# Side-chain requirements of a minibinder against an SCP2 domain-containing protein

The starting design is a 66-residue minibinder whose two helices lie against an SCP2 domain-containing protein from Actinomycetota.

Target sequence: MPKYQFLTPEWIEEAKKIREQFDSDAAATPHVVRMNQVITEVPFGDGTVEAHMDTTSGEVKMDLGHLESPDLTVTIDYVTAKAIIVEGNPQAGMQAFMAGRVKVQGDMTKLMAMQQPVGGQDDTAAKVAAAIQEITE

Starting design: SLSSKDLRKILKIFYDISADIAKKAAKEIEKSKGGKSKEEKKRIAAIIRLAILTAFQILFILQNNQ

Computed backbone of the complex, before any changes:
Amino acid sequence: MPKYQFLTPEWIEEAKKIREQFDSDAAATPHVVRMNQVITEVPFGDGTVEAHMDTTSGEVKMDLGHLESPDLTVTIDYVTAKAIIVEGNPQAGMQAFMAGRVKVQGDMTKLMAMQQPVGGQDDTAAKVAAAIQEITE
Amino acid sequence: SLSSKDLRKILKIFYDISADIAKKAAKEIEKSKGGKSKEEKKRIAAIIRLAILTAFQILFILQNNQ
């Protein structure tokens, strides 16, 4: 099975094909939110990357920079992000939370509401994740 | 040149992957025998999930905004 480097255009195209196999009738946009995001201690640029996601219009908008009035602001450091994403280390997230390197500020009701499944079966996320891992190097 | 439909699908992928990783993290949180309530453990897992989602999204933006 060919493998693709994470987040390259080739990886994106294969990941989309995989996700299409699991599409339910829920073509719905994931939860409605205005979310600011920051990765800290990045080993390039000025060390911080700010981004946002805004789904309130019904379209998914994702770009660099911060919104003026977000519902939530989410912080993670770069080393923790790599440990979780690349190494699949579930303990790294807890360790980073205890150290204050992973946090969420803002509307905690919205945080908890976002944990509801988006139109899928209980095991859809696990099946998608496993299939994506098989194509990722 | 990603369409709005493509961005929605990419976000669903990130939601699925982050949910799976957070579920595994929740098992590690449950193994923690500290005095944290069930509600605290759920909140911590939710925080970790959104942090993972943030990482995916920012790395995706950086990779595709050249």

Helix 1 forms salt bridges with target Lys16, Arg19 and Glu20, while helix 2 lays mostly hydrophobic side chains across the target's strands and neighboring helices. All structures here are computed, so every effect on binding is a prediction rather than a measurement.

Each candidate carries mutations in the binder and is compared with the parent sequence, the best design up to that point. Only improvements are carried forward.

## Helix 2 and the hydrophobic surface

Leu59Ile is predicted to diminish binding. The leucine only grazes target Phe6, Leu7 and Ile85, whereas isoleucine rests against the latter two. Elsewhere, binder Ile47 loses target Val102 and Lys103, suggesting that the β-branched side chain gains local contact at the expense of the helix's overall fit.

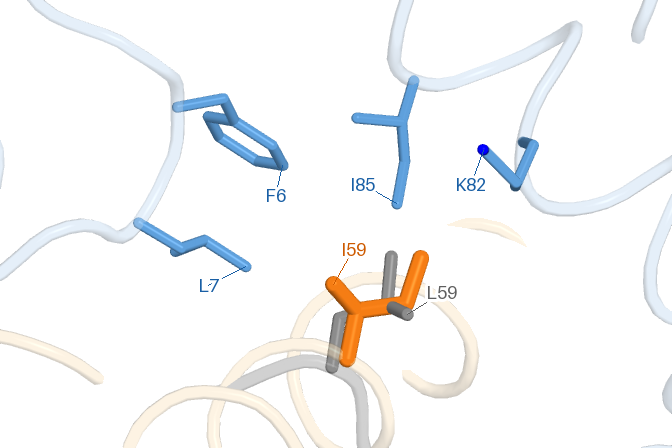
Leu59Ile, with the old side chain in gray, the new in orange, and target Phe6, Leu7 and Ile85 in blue. Throughout, dashed lines are the polar contacts of just the one model drawn; the description keeps to bonds found in a majority of the models.

Phe60Val is expected to reduce affinity sharply. The aromatic ring lies against target Ile12 and Met62, but valine reaches neither and merely brushes target Leu7. The smaller side chain probably leaves hydrophobic space unfilled.

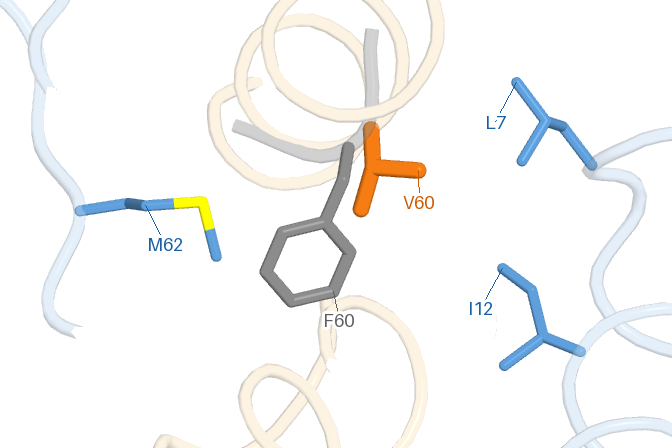
Phe60Val beside target Leu7, Ile12 and Met62.

Ala46Val is predicted to be strongly deleterious. Alanine sits against target Leu111, Met112 and Gln115; valine exchanges the first for target Met108, and binder Arg49 loses its hydrogen bond to target Gln115. This site may have room for little more than a methyl group.

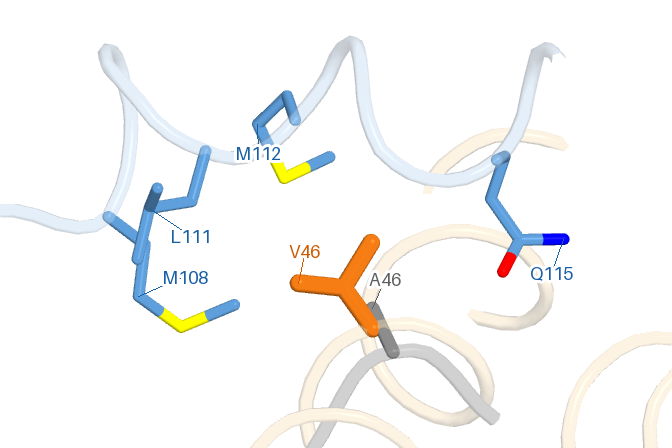
Ala46Val among target Met108, Leu111, Met112 and Gln115.

For Leu53Met, the expectation is reduced affinity. Leucine makes marginal contact with target Met35, and methionine finds no consistent partner. So small a difference does not readily explain the result.

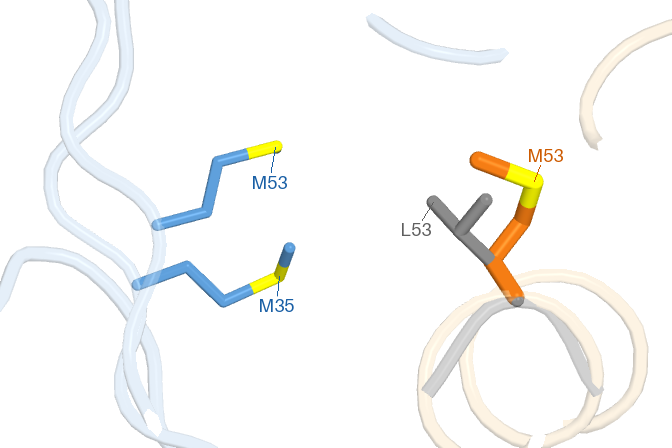
Leu53Met with target Met35 and Met53.

Arg43Gln/Arg49Ser is predicted to diminish binding greatly. Position 43 remains at the fringe of target Leu111 and Met112, while serine at 49 forfeits hydrogen bonds to target Gln115 and the backbone of target Met114. Those losses are a plausible cause, although the two mutations are not separated.

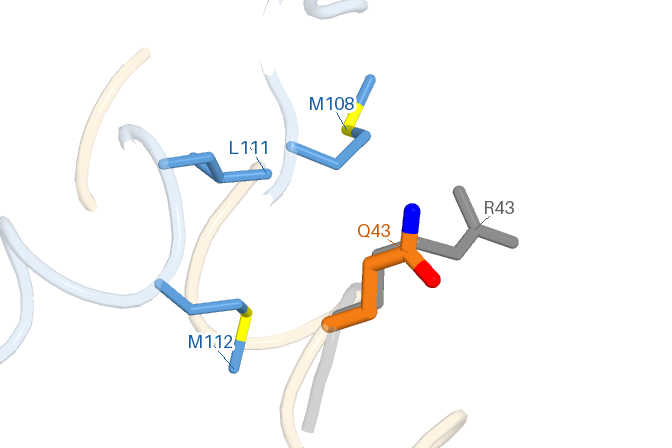
Arg43Gln near target Met108, Leu111 and Met112.

## The binder's N-terminal loop

Leu2Phe is predicted to boost binding and enters the parent sequence. Leucine has no stable contact here, whereas phenylalanine reaches target Ile12. The larger ring probably extends the hydrophobic cover that binder Ile10 and Phe60 already give this residue.

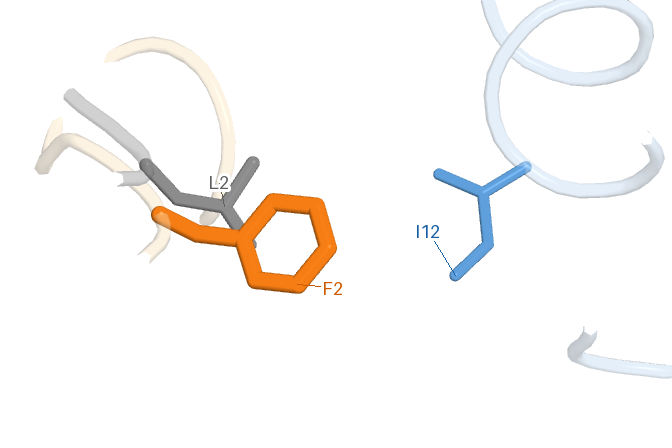
Leu2Phe beside target Ile12.

## The central strands and flanking helices

Arg49Phe is expected to reduce affinity. The ring meets target Met114 but cannot reproduce arginine's hydrogen bond to target Gln115. Nonpolar contact appears to be an inadequate replacement for that bond.

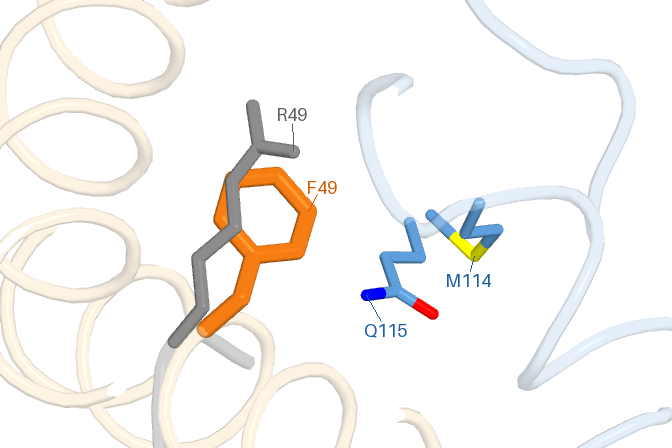
Arg49Phe with target Met114 and Gln115.

Thr54Ala is predicted to be neutral, so threonine stays. Both residues contact target Gln37 and Val74, which suggests that threonine's hydroxyl and methyl groups add little in this parent sequence.

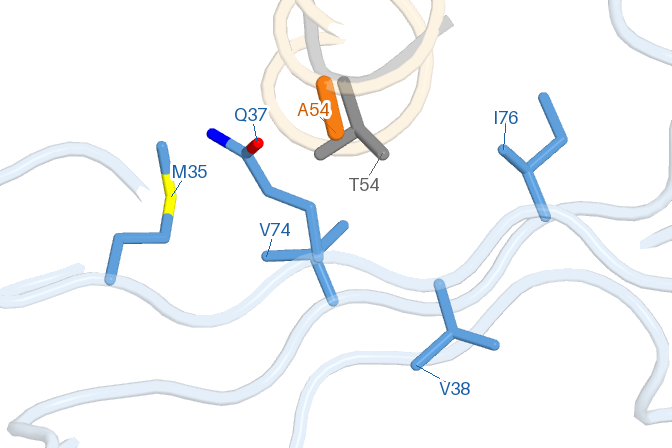
Thr54Ala near target Gln37, Val74 and Ile76.

The pair Ala51Glu/Thr54Val is predicted to be severely deleterious, though the candidate cannot be placed reliably on the target and its contacts are unknown. In the parent sequence, Ala51 faces target Ile76 and Val102, and Thr54 meets target Gln37 and Val74. Burying a carboxylate in the hydrophobic site at 51 would probably be costly, but valine may also contribute.

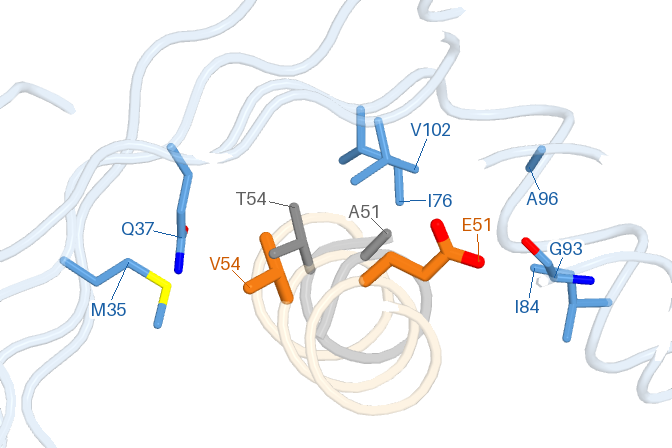
Ala51Glu/Thr54Val with target Gln37, Ile76 and Val102.

Leu50Lys is predicted to diminish binding. Leucine nestles among target Met35, Val74 and Leu111; lysine keeps the latter two and reaches target Met114. Its methylene chain can partly imitate leucine, but its charge probably suits these nonpolar surroundings poorly. Binder Arg49 also loses its bond to target Gln115.

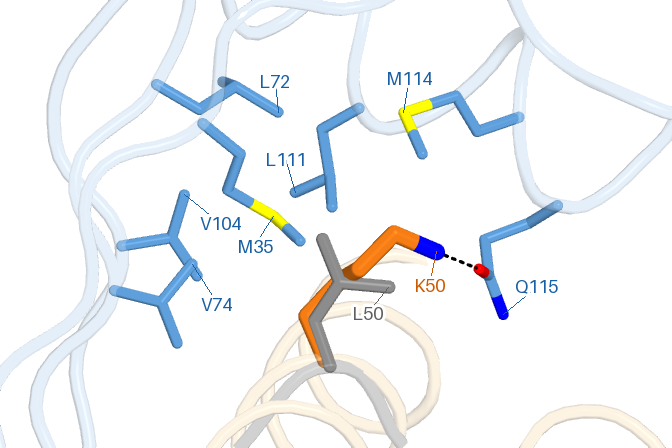
Leu50Lys among target Met35, Val74, Leu111 and Met114.

With Ile29Val/Ile48Leu, affinity is expected to stay about the same. Valine at 29 preserves contact with target Met94, and leucine at 48 touches that methionine while keeping target Gly93. This edge seems to tolerate conservative aliphatic exchanges.

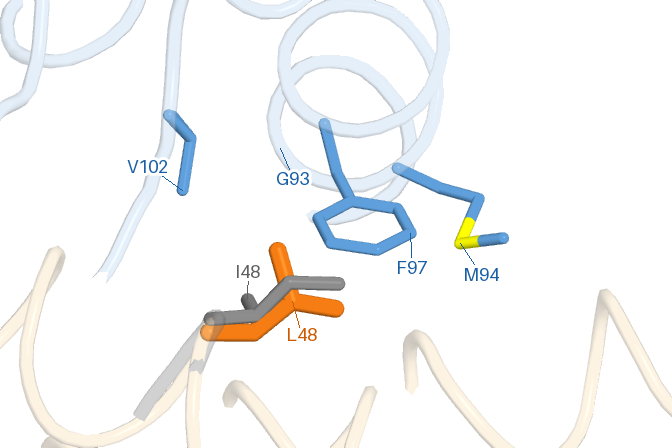
Ile48Leu near target Gly93, Met94 and Phe97.

Lys42Pro/Arg49His is predicted to be neutral. Either residue at 42 only skims target Met112, and histidine at 49 maintains the hydrogen bond to target Gln115. Set beside the serine and phenylalanine candidates, this suggests that hydrogen bonding matters more than arginine itself.

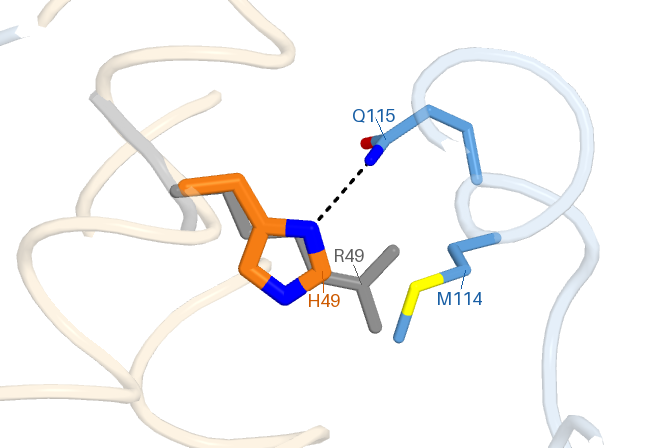
Arg49His beside target Met114 and Gln115.

## Helix 1 and the binder's C-terminal end

Asp16Ile is expected to reduce affinity substantially. Isoleucine retains contact with target Ala125 and Val128 but gives up the salt bridge to target Arg19. The bridges from binder Lys9 and Lys12 to target Glu20 and Asp23 also disappear, so the aspartate may support a wider charge network.

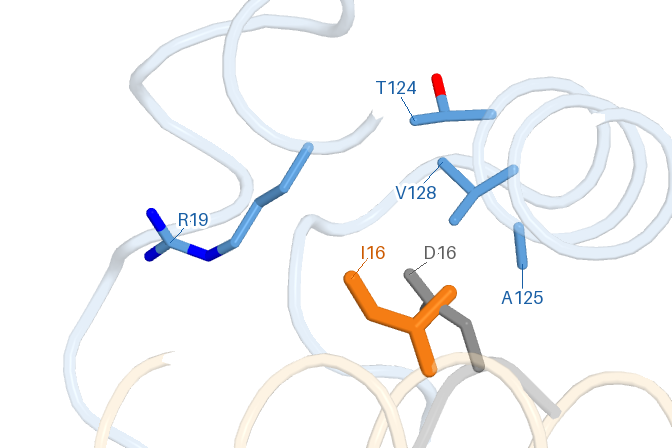
Asp16Ile with target Arg19, Ala125 and Val128.

Ala25Val/Asn64Tyr is expected to enhance affinity, and both mutations join the parent sequence. Valine settles against target Pro90, which alanine scarcely reaches. Tyrosine keeps asparagine's hydrogen bond to the backbone of target Leu7, adds one to that of target Thr8, and lies against target Leu7, Pro9 and Ile12. Both add nonpolar contact, so either could account for the gain.

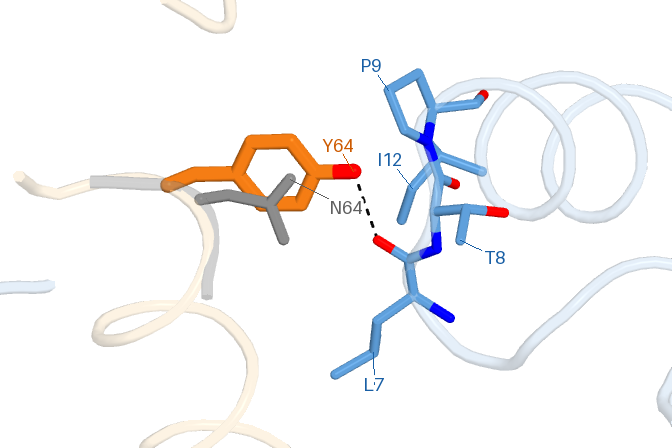
Asn64Tyr beside target Leu7, Thr8, Pro9 and Ile12.

Lys12Val is predicted to leave binding essentially unchanged. Lysine forms a salt bridge with target Asp23 and hydrogen bonds to the backbone of target Asp25 and Ala28. Valine instead makes nonpolar contacts with target Arg19, Ala28 and Pro30. These may compensate, since polar bonds often yield little net energy when competing with water.

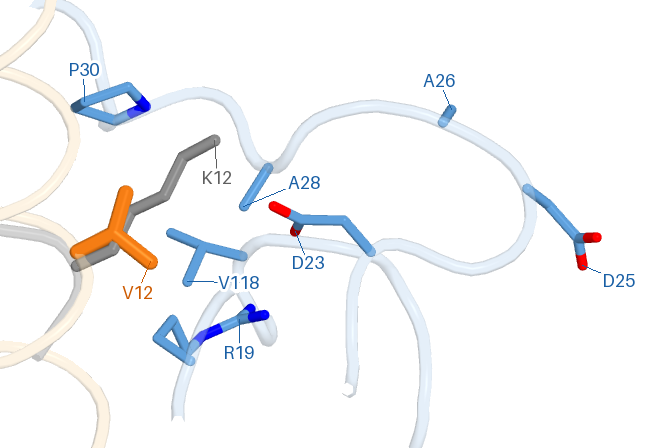
Lys12Val among target Arg19, Asp23, Ala28 and Pro30.

## The contact faces of both helices

Ala51Gly/Leu59Gln is predicted to be beneficial and is carried forward. Glycine largely withdraws from target Ile76 and Val102, while glutamine engages target Phe6 and Leu7 more closely than leucine does. Less bulk at 51 or a more adaptable side chain at 59 might help the helix settle, but neither is tested alone. Closer contact at 59 is not a sufficient explanation, because isoleucine also provides it.

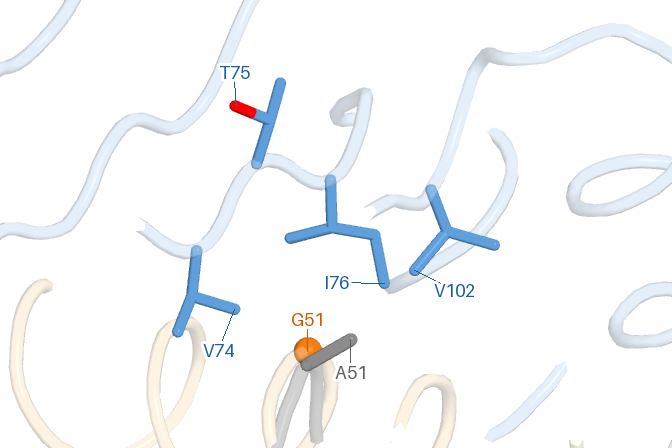
Ala51Gly near target Val74, Ile76 and Val102.

No appreciable change in affinity is expected from Arg43Ile. Arginine now leans on target Met112, whereas isoleucine makes only glancing contact with target Leu111 and Met112. This tolerance hints that the earlier Arg43Gln/Arg49Ser penalty arises mainly at 49.

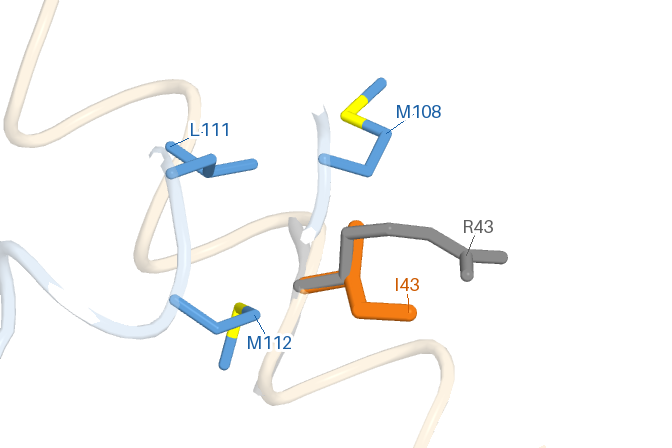
Arg43Ile with target Met108, Leu111 and Met112.

Ser4Asn/Asp16Glu is predicted to be neutral. Asparagine stays against target Glu59 and adds a hydrogen bond to the backbone of target Val60. Glutamate preserves the salt bridge to target Arg19 and also reaches target Val118. The contrast with isoleucine suggests that charge matters more than length at 16.

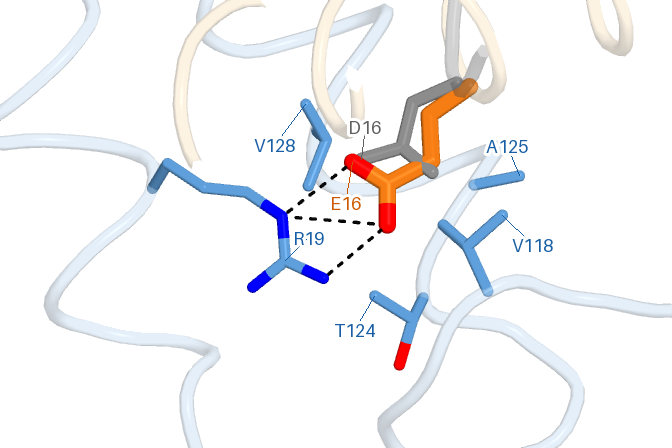
Asp16Glu beside target Arg19, Val118, Ala125 and Val128.

Ile47Asp/Phe60Ile is predicted to diminish binding markedly. Aspartate loses target Val102 and Lys103 and places a charge beside target Phe97 and Val104. Isoleucine at 60 keeps target Leu7 but loses target Ile12 and Met62, echoing Phe60Val. Both mutations plausibly disrupt hydrophobic packing, in unknown proportions.

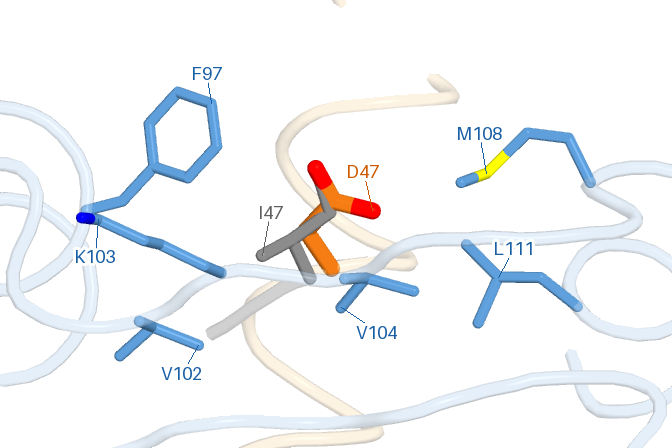
Ile47Asp among target Phe97, Val102, Lys103 and Val104.

## The interface as a whole

The best design combines Leu2Phe/Ala25Val/Ala51Gly/Leu59Gln/Asn64Tyr. Its interface is modeled with confidence, and it is predicted to bind far better than the starting design.

Final design: SFSSKDLRKILKIFYDISADIAKKVAKEIEKSKGGKSKEEKKRIAAIIRLGILTAFQIQFILQYNQ

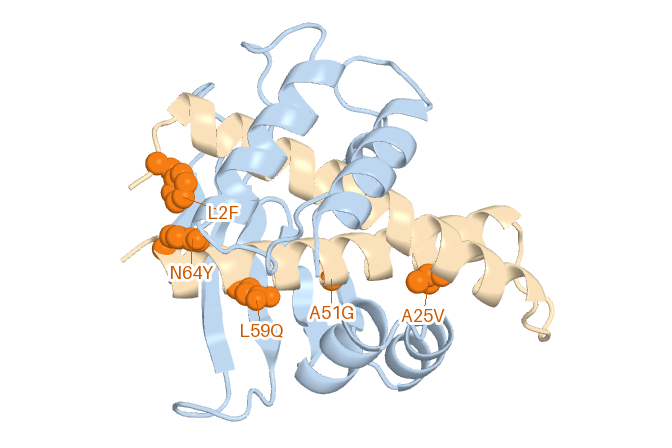
The final complex, with the target in pale blue, the binder in pale orange and side chains that differ from the start as orange spheres.

The predictions favor a binder that surrounds target Ile12 with aromatic side chains: phenylalanine at 2 and 60, and tyrosine at 64, the last tested together with valine at 25. Over the strands, they favor aliphatic residues at 47 and 50, with alanine at nearby 46 and glycine at 51 paired with glutamine at 59. The main polar preferences appear to be an acid at 16 for target Arg19 and a residue at 49 that can hydrogen-bond to target Gln115. Binder positions 12, 43 and 54 each tolerate the single mutation tried there.

The predictions disfavor smaller aliphatic residues at 60, added bulk at 46, isoleucine at 59, methionine at 53 and the loss of either polar anchor. They also argue against charge facing the hydrophobic strands, most directly at 50 and, from paired mutations, probably at 47 and 51.